# Mutating a minibinder against a bacterial polymerase beta nucleotidyltransferase domain-containing protein

Target sequence: MVCYEGSREGSLMREDIPEGQDEVIEMFLDRISPLRGEIEQIYLFGSRSRGDWRPDSDYDLLIVLKRKDGRIVDGLYDGVMDVLLSTGRLISLKIFTRSEFDRLRSIPTPFMQNLMREGIKIG

Starting binder, the first parent: SMQMRKAIRASDAIREKYAAGKMSRADAETLMDLADILARSEDPEGAILLLDRLYDEVEKTYQ

Computed backbone of the complex, before any changes:
């Protein structure tokens, strides 16, 4: 398996994984892999992206979809449930279409400013 | 709140399966912890969806 500090090759679908490898994120990305064709971007944000997380901190992910329908959203939450049952860690999702995300980016809200400053693209 | 109602429903289902001898103590403790995590989540919409999935998993798996 797994990515190793000091070694970075064989480019994967995800952009850069935060240093120190995160098994929760890797498990989630694996579980939702059938949906990869529907996903344009995934960002990690919140305490996990800032580095001030605690061991029991949730994971905050923002997912940009090409289109949003119930089957795709259900599949994402099936992945969240699988991770929760397997690890006890909760992933909290913010789900947008590309057009919704682009519109949100044009508004200088505290949430978007923090996302743009601190978010880490992971897929 | 809907989040709390769903958490109570899931917790009750877990307790009922355990009391009926259909669920091990270890499983009951684990599933109760998950229900509690979801009950305290600051994402009510996501928590409600996951609590429904948790309830369904308990009812399906521990018959």
């Amino acid at each position: 398996m797994v990515c190793y500090e000091g070694s970075r090759e064989g480019s994967l679908m995800r952009e850069d994984i935060p240093e120190g490898q995160d098994e929760v994120i890797e498990m989630f990305l694996d579980r939702i892999s059938p949906l990869r064709g529907e996903i344009e971007q995934i960002y990690l944000f919140g305490s996990r992206s800032r580095g001030d997380w605690r061991p029991d901190s949730d994971y905050d992910l923002l997912i940009v979809l090409k289109r949003k329908d119930g089957r795709i959203v259900d599949g994402l939450y099936d992945g969240v449930m699988d991770v929760l049952l397997s690890t006890g860690r909760l992933i909290s999702l913010k789900i947008f279409t590309r057009s919704e995300f682009d519109r949100l980016r044009s508004i200088p809200t505290p949430f978007m400013q923090n996302l743009m400053r601190e978010g880490i693209k992971i897929g | 709140s809907m989040q709390m109602r769903k958490a109570i429903r899931a917790s009750d289902a877990i307790r009922e399966k355990y009391a009926a001898g259909k669920m091990s103590r270890a499983d009951a403790e684990t599933l109760m912890d998950l229900a509690d995590i979801l009950a305290r989540s600051e994402d009510p919409e996501g928590a409600i969806l996951l609590l429904d999935r948790l309830y369904d998993e308990v009812e399906k798996t521990y018959q």

Every structure here, and every gain, loss or tie in binding, is computed rather than measured.

1. Q: Does L34H make the binder weaker? A: Yes, it is predicted to be weaker, so the parent stays. Leu34, on binder helix 2, rests against target Leu84 and Leu85, whereas the mutant cannot be placed reliably. Polar histidine may suit these greasy side chains poorly.

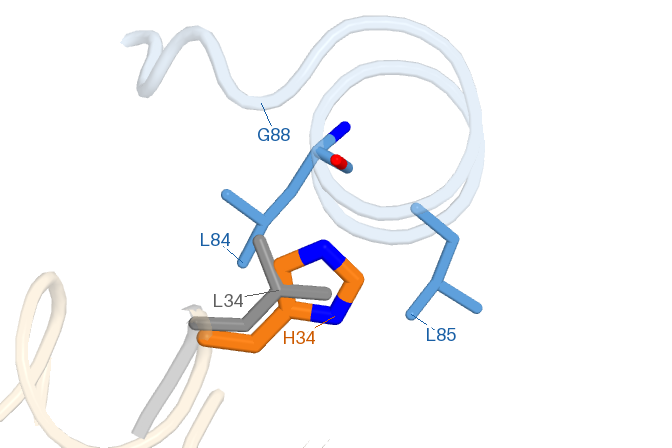
L34H beside target Leu84, Leu85 and Gly88, with the old side chain gray, the new one orange and target residues blue. These views use one predicted model apiece and draw its polar contacts as dashes; only those that persist from model to model count as bonds in the text.

2. Q: Does R53M make the binder stick better? A: No, predicted binding worsens, and the mutation is dropped. Arg53, on binder helix 3, forms salt bridges with target Asp74 and Asp78 and lies against Tyr77 and Met81. Methionine has no charge to offer the aspartates, which may explain why no clear binding mode emerges.

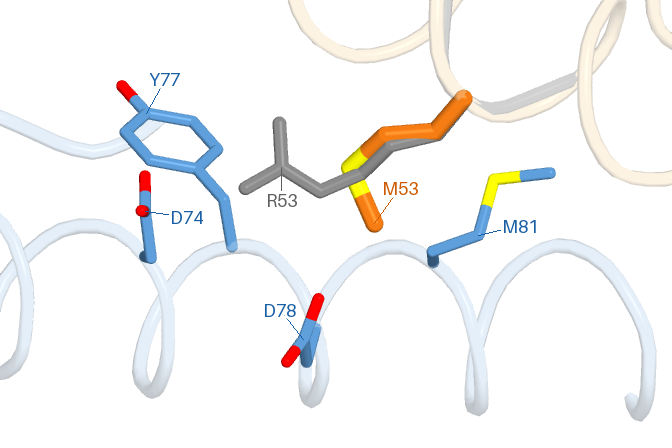
R53M overlaid on the parent's pose, with target Asp74, Tyr77, Asp78 and Met81.

3. Q: Could S11R give a tighter hold? A: No, the modelled hold is looser, and serine stays. Ser11, on binder helix 1, has no consistent contact with the target and the mutant's placement is uncertain, so contacts do not explain this loss.

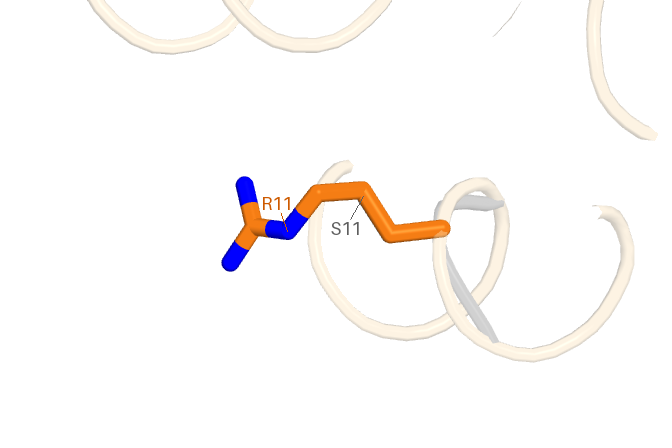
S11R overlaid on the parent's pose, with no target residue near enough to draw.

4. Q: True or false: L34Y weakens binding. A: True, by prediction, and binder Leu34 is kept. Its packing against target Leu84 and Leu85 gives way to an uncertain complex. Tyrosine's ring may be the wrong shape for this spot.

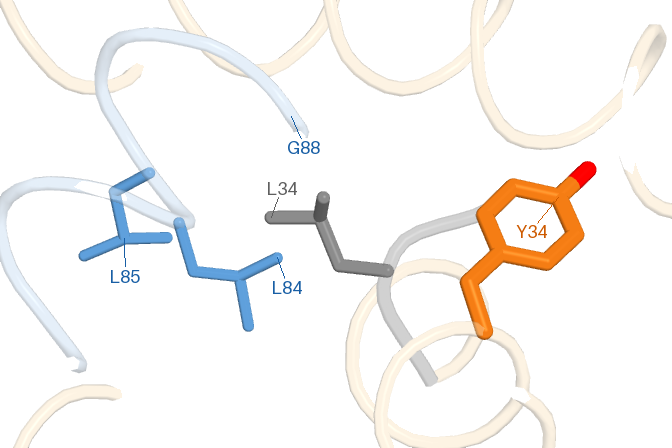
L34Y beside target Leu84, Leu85 and Gly88.

5. Q: Would D43E tighten or loosen the grip? A: Loosen it, as computed, so the parent stands. Asp43, in a binder loop, only grazes target Ser92 and Leu93. Glutamate keeps the charge and adds length, yet the mutant finds no dependable position, which such faint contacts do not explain.

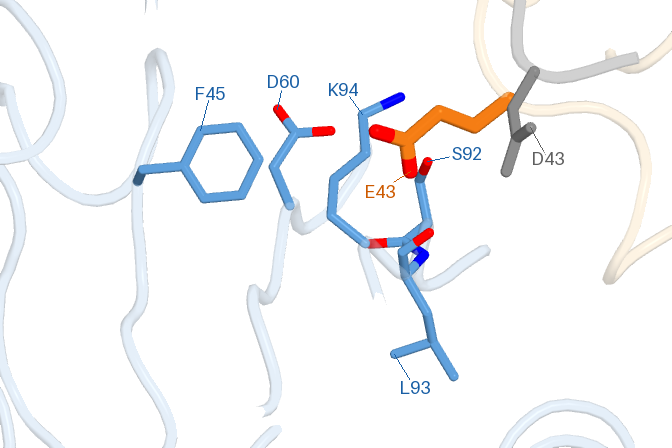
D43E overlaid on the parent's pose, with target residues including Ser92, Leu93 and Lys94.

6. Q: Compared with the parent, does L34K/R53M/L54H improve binding? A: No, predicted binding declines, and all three mutations are dropped. The binder gives up its salt-bridging arginine, and polar residues replace Leu34 and Leu54, the latter a helix 3 partner of target Met81. The resulting complex is uncertain, and no single mutation can take the blame.

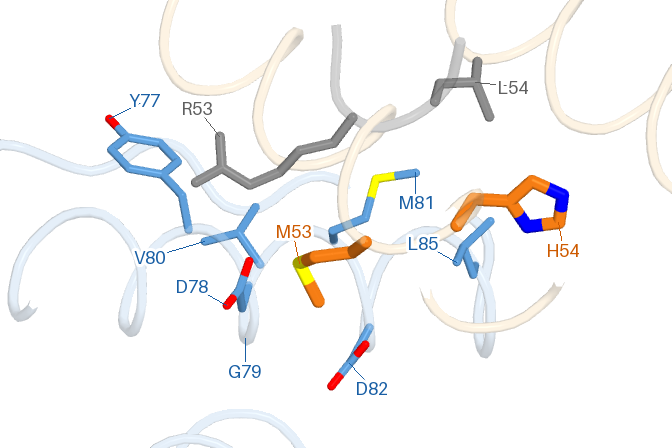
R53M/L54H overlaid on the parent's pose, with target residues including Tyr77, Asp78 and Met81.

7. Q: Is the L49F mutant a weaker binder? A: Yes, it is expected to be weaker and is set aside. Leu49, on binder helix 3, leans on target Tyr77. Phenylalanine could in principle stack with that ring, but no convincing arrangement appears, perhaps because it is too bulky.

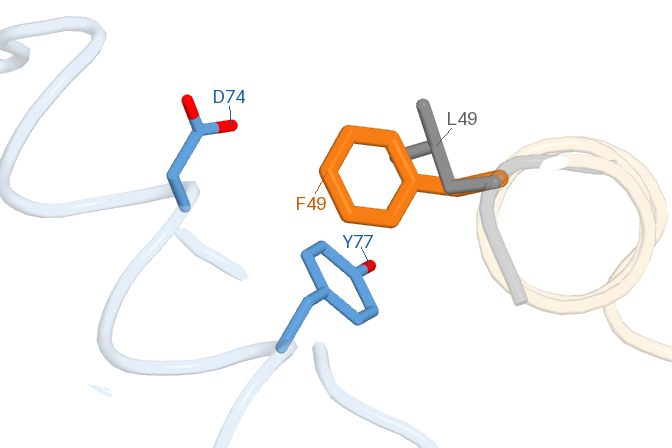
L49F beside target Asp74 and Tyr77.

8. Q: Does S41D/L49F/L50F help the binder stick? A: No, modelled binding is worse, and the parent remains. Binder loop residue Ser41 brushes target Leu90, while Leu50 on binder helix 3 nestles against target Tyr77, Val80 and Met81. Two adjacent rings might crowd this patch, but the mutant's placement is unclear and the new charge may also matter.

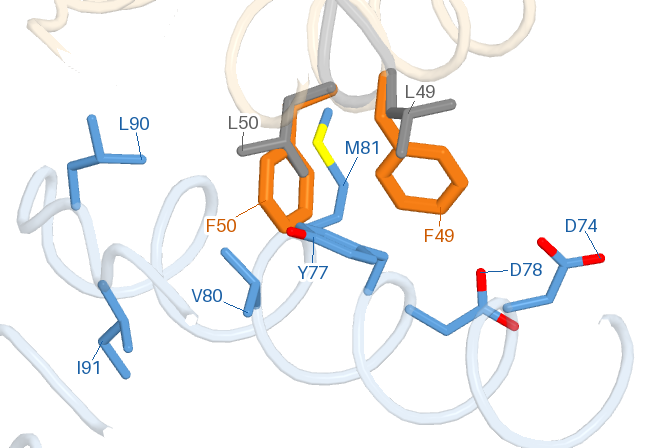
L49F/L50F overlaid on the parent's pose, with target residues including Tyr77, Val80 and Met81.

9. Q: Could L54V strengthen the hold? A: No, a looser hold is predicted, so binder Leu54 stays. Shorter valine may fail to reach target Met81 as leucine does, and it is less favorable in helices. The mutant complex is too uncertain to confirm either idea.

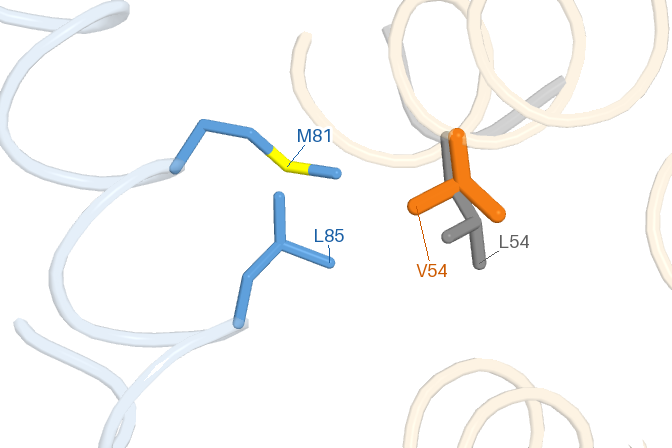
L54V overlaid on the parent's pose, with target Met81 and Leu85.

10. Q: True or false: A13L/T30Y/A47G makes a weaker binder. A: False, it is predicted to be far stronger and becomes the parent. On binder helix 2, Thr30 has no lasting target contact, whereas Tyr30 hydrogen-bonds to the backbone of target Leu84, Leu85 and Gly88, where a helix gives way to a loop. Binder positions 13 (helix 1) and 47 (helix 3) make no steady contact before or after. Tyrosine's longer reach plausibly helps, but no mutant isolates it.

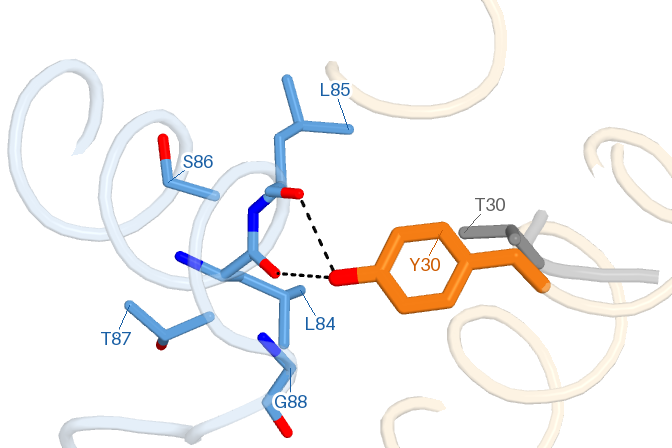
T30Y beside target residues Leu84 through Gly88.

11. Q: Would R25E tighten or loosen the grip? A: Tighten it, by prediction, and the mutation is carried forward. Neither arginine nor glutamate at this binder helix 2 position engages the target consistently, so contacts do not explain the gain. The charge reversal might act at a distance.

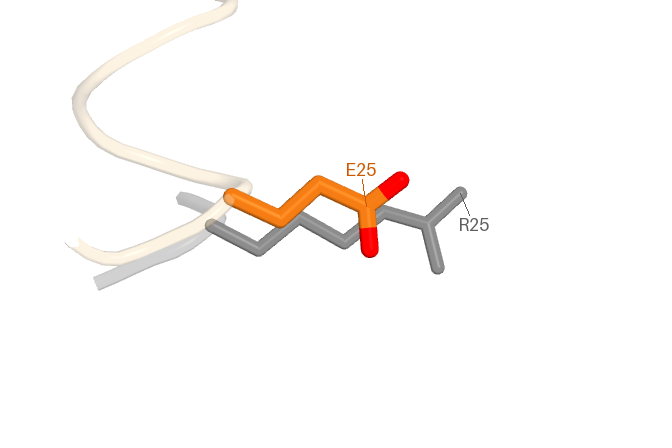
R25E, with no target residue near enough to draw.

12. Q: Does the L34M version bind better than the parent? A: No, computed binding declines sharply, and leucine is retained. Binder Met34 still meets target Leu84 but trades Leu85 for Gly88. Hydrophobicity alone seems insufficient here, and leucine's branched shape probably matters.

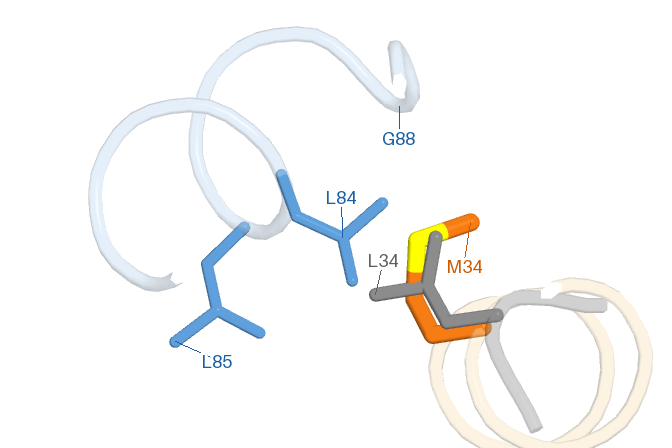
L34M beside target Leu84, Leu85 and Gly88.

13. Q: Does E57Y weaken the binder? A: No, it is in fact predicted to be stronger, and this mutant becomes the parent. Position 57, on binder helix 3, lies against target Leu85 both before and after. An aromatic ring probably covers that leucine better than charged glutamate does.

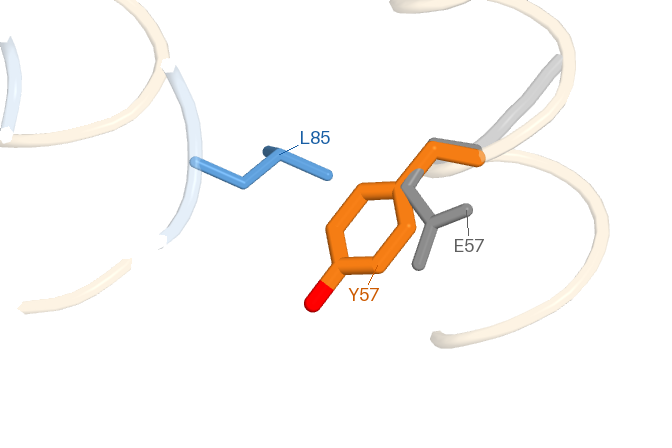
E57Y beside target Leu85.

14. Q: Does L38I make the binder stick better? A: No, predicted binding stays roughly where it is, and the parent is kept. Leucine and isoleucine both touch target Leu84 from binder helix 2, suggesting that this position tolerates either branching pattern.

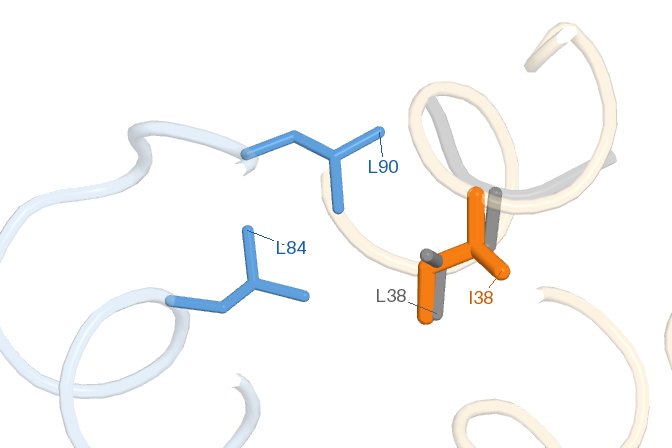
L38I beside target Leu84 and Leu90.

15. Q: Could L34T/D43F/G46F give a tighter hold? A: No, the modelled hold is much looser, and the mutant is discarded. Binder Thr34 keeps target Leu84 but loses Leu85. Binder positions 43 and 46 (helix 3) scarcely reach the target in the parent; now Phe43 meets target Ser92, and Phe46 spreads over target Tyr77, Val80, Leu90, Ile91 and Ser92. Meanwhile, binder Leu50 loses target Tyr77, binder Leu54 loses target Met81, and binder Arg53 loses its hydrogen bond to the target's Asp74 backbone. The rings may displace helix 3, though their effect cannot be separated from threonine's.

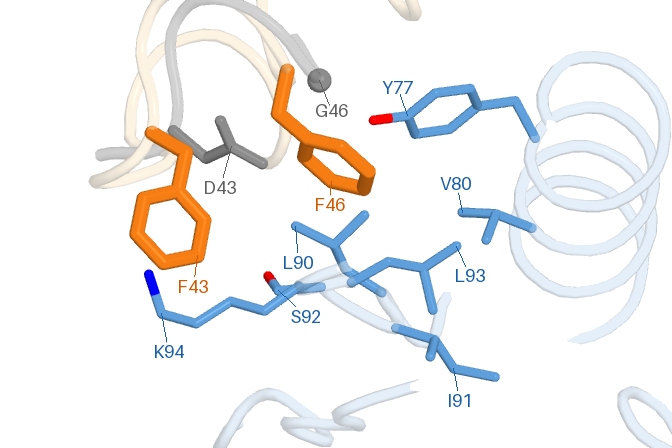
D43F/G46F beside target Tyr77, Val80 and Leu90 through Lys94.

16. Q: True or false: Y30T/L34H/Y57E weakens binding. A: True, it is predicted to be far weaker, so the parent stands. Binder Thr30 lacks tyrosine's hydrogen bonds to the target backbone, and binder Leu54 loses target Met81. Binder His34 and Glu57 keep the parent's contacts but set polar groups against the target's leucines. Any of these changes may contribute.

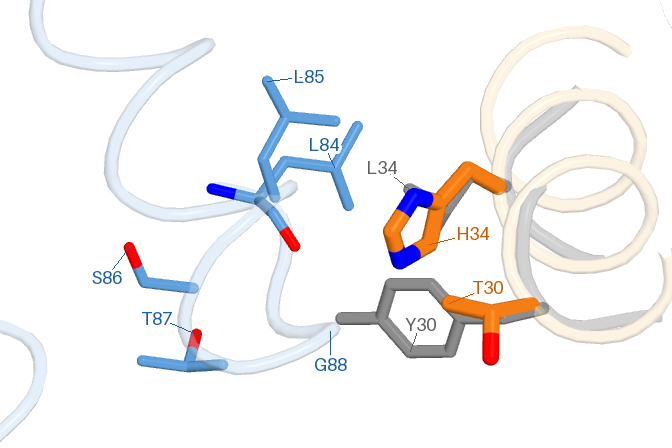
Y30T/L34H beside target residues Leu84 through Gly88.

17. Q: Compared with the parent, does D43L/L50A/L54A improve binding? A: No, predicted binding falls steeply, and none of the mutations is kept. Binder Asp43 only skims target Tyr77 and Leu93, whereas binder Leu50 and Leu54 together cover target Tyr77, Val80 and Met81. Alanines are probably too small to do the same, though the mutant has no reliable placement and the loop mutation may share the blame.

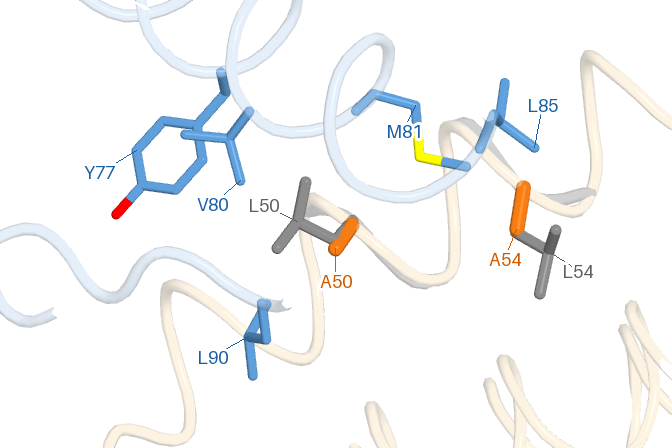
L50A/L54A overlaid on the parent's pose, with target residues including Tyr77, Val80 and Met81.

The best design overall is mutant 13, which carries A13L/R25E/T30Y/A47G/E57Y and is predicted to bind far better than the start, with a confidently modelled interface.

Final sequence: SMQMRKAIRASDLIREKYAAGKMSEADAEYLMDLADILARSEDPEGGILLLDRLYDYVEKTYQ

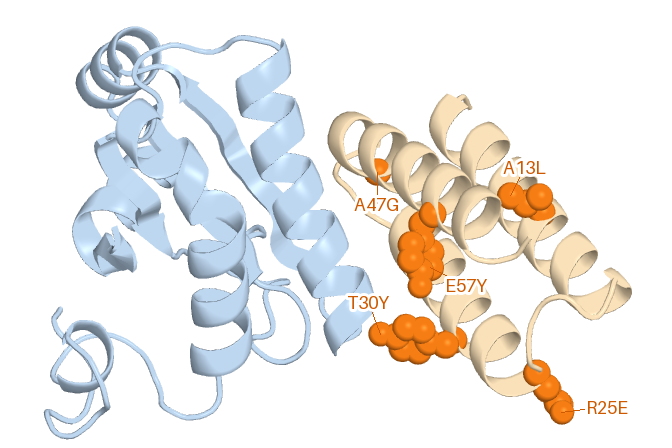
The final complex, with the target pale blue, the binder pale orange and side chains that differ from the start as orange spheres.

The predictions favor a binder that covers the target's hydrophobic helix face with closely fitting side chains. On binder helix 3, Leu49, Leu50 and Leu54 cover target Tyr77, Val80 and Met81, while the binder's positively charged Arg53 pairs with target Asp74 and Asp78. On binder helix 2, Leu34, Ile37 and Leu38 cover target Leu84, Leu85 and Leu90. Binder position 34 prefers leucine to everything else tried, whereas 38 also accepts isoleucine.

They also favor tyrosine at binder position 57, against target Leu85, and probably at 30, where it reaches the target backbone. Glutamate is preferred to arginine at 25 despite making no steady contact. The changes they disfavor are removing the charge at 53, making the contact leucines smaller, bulkier or polar, and gaining new contacts at the expense of established ones.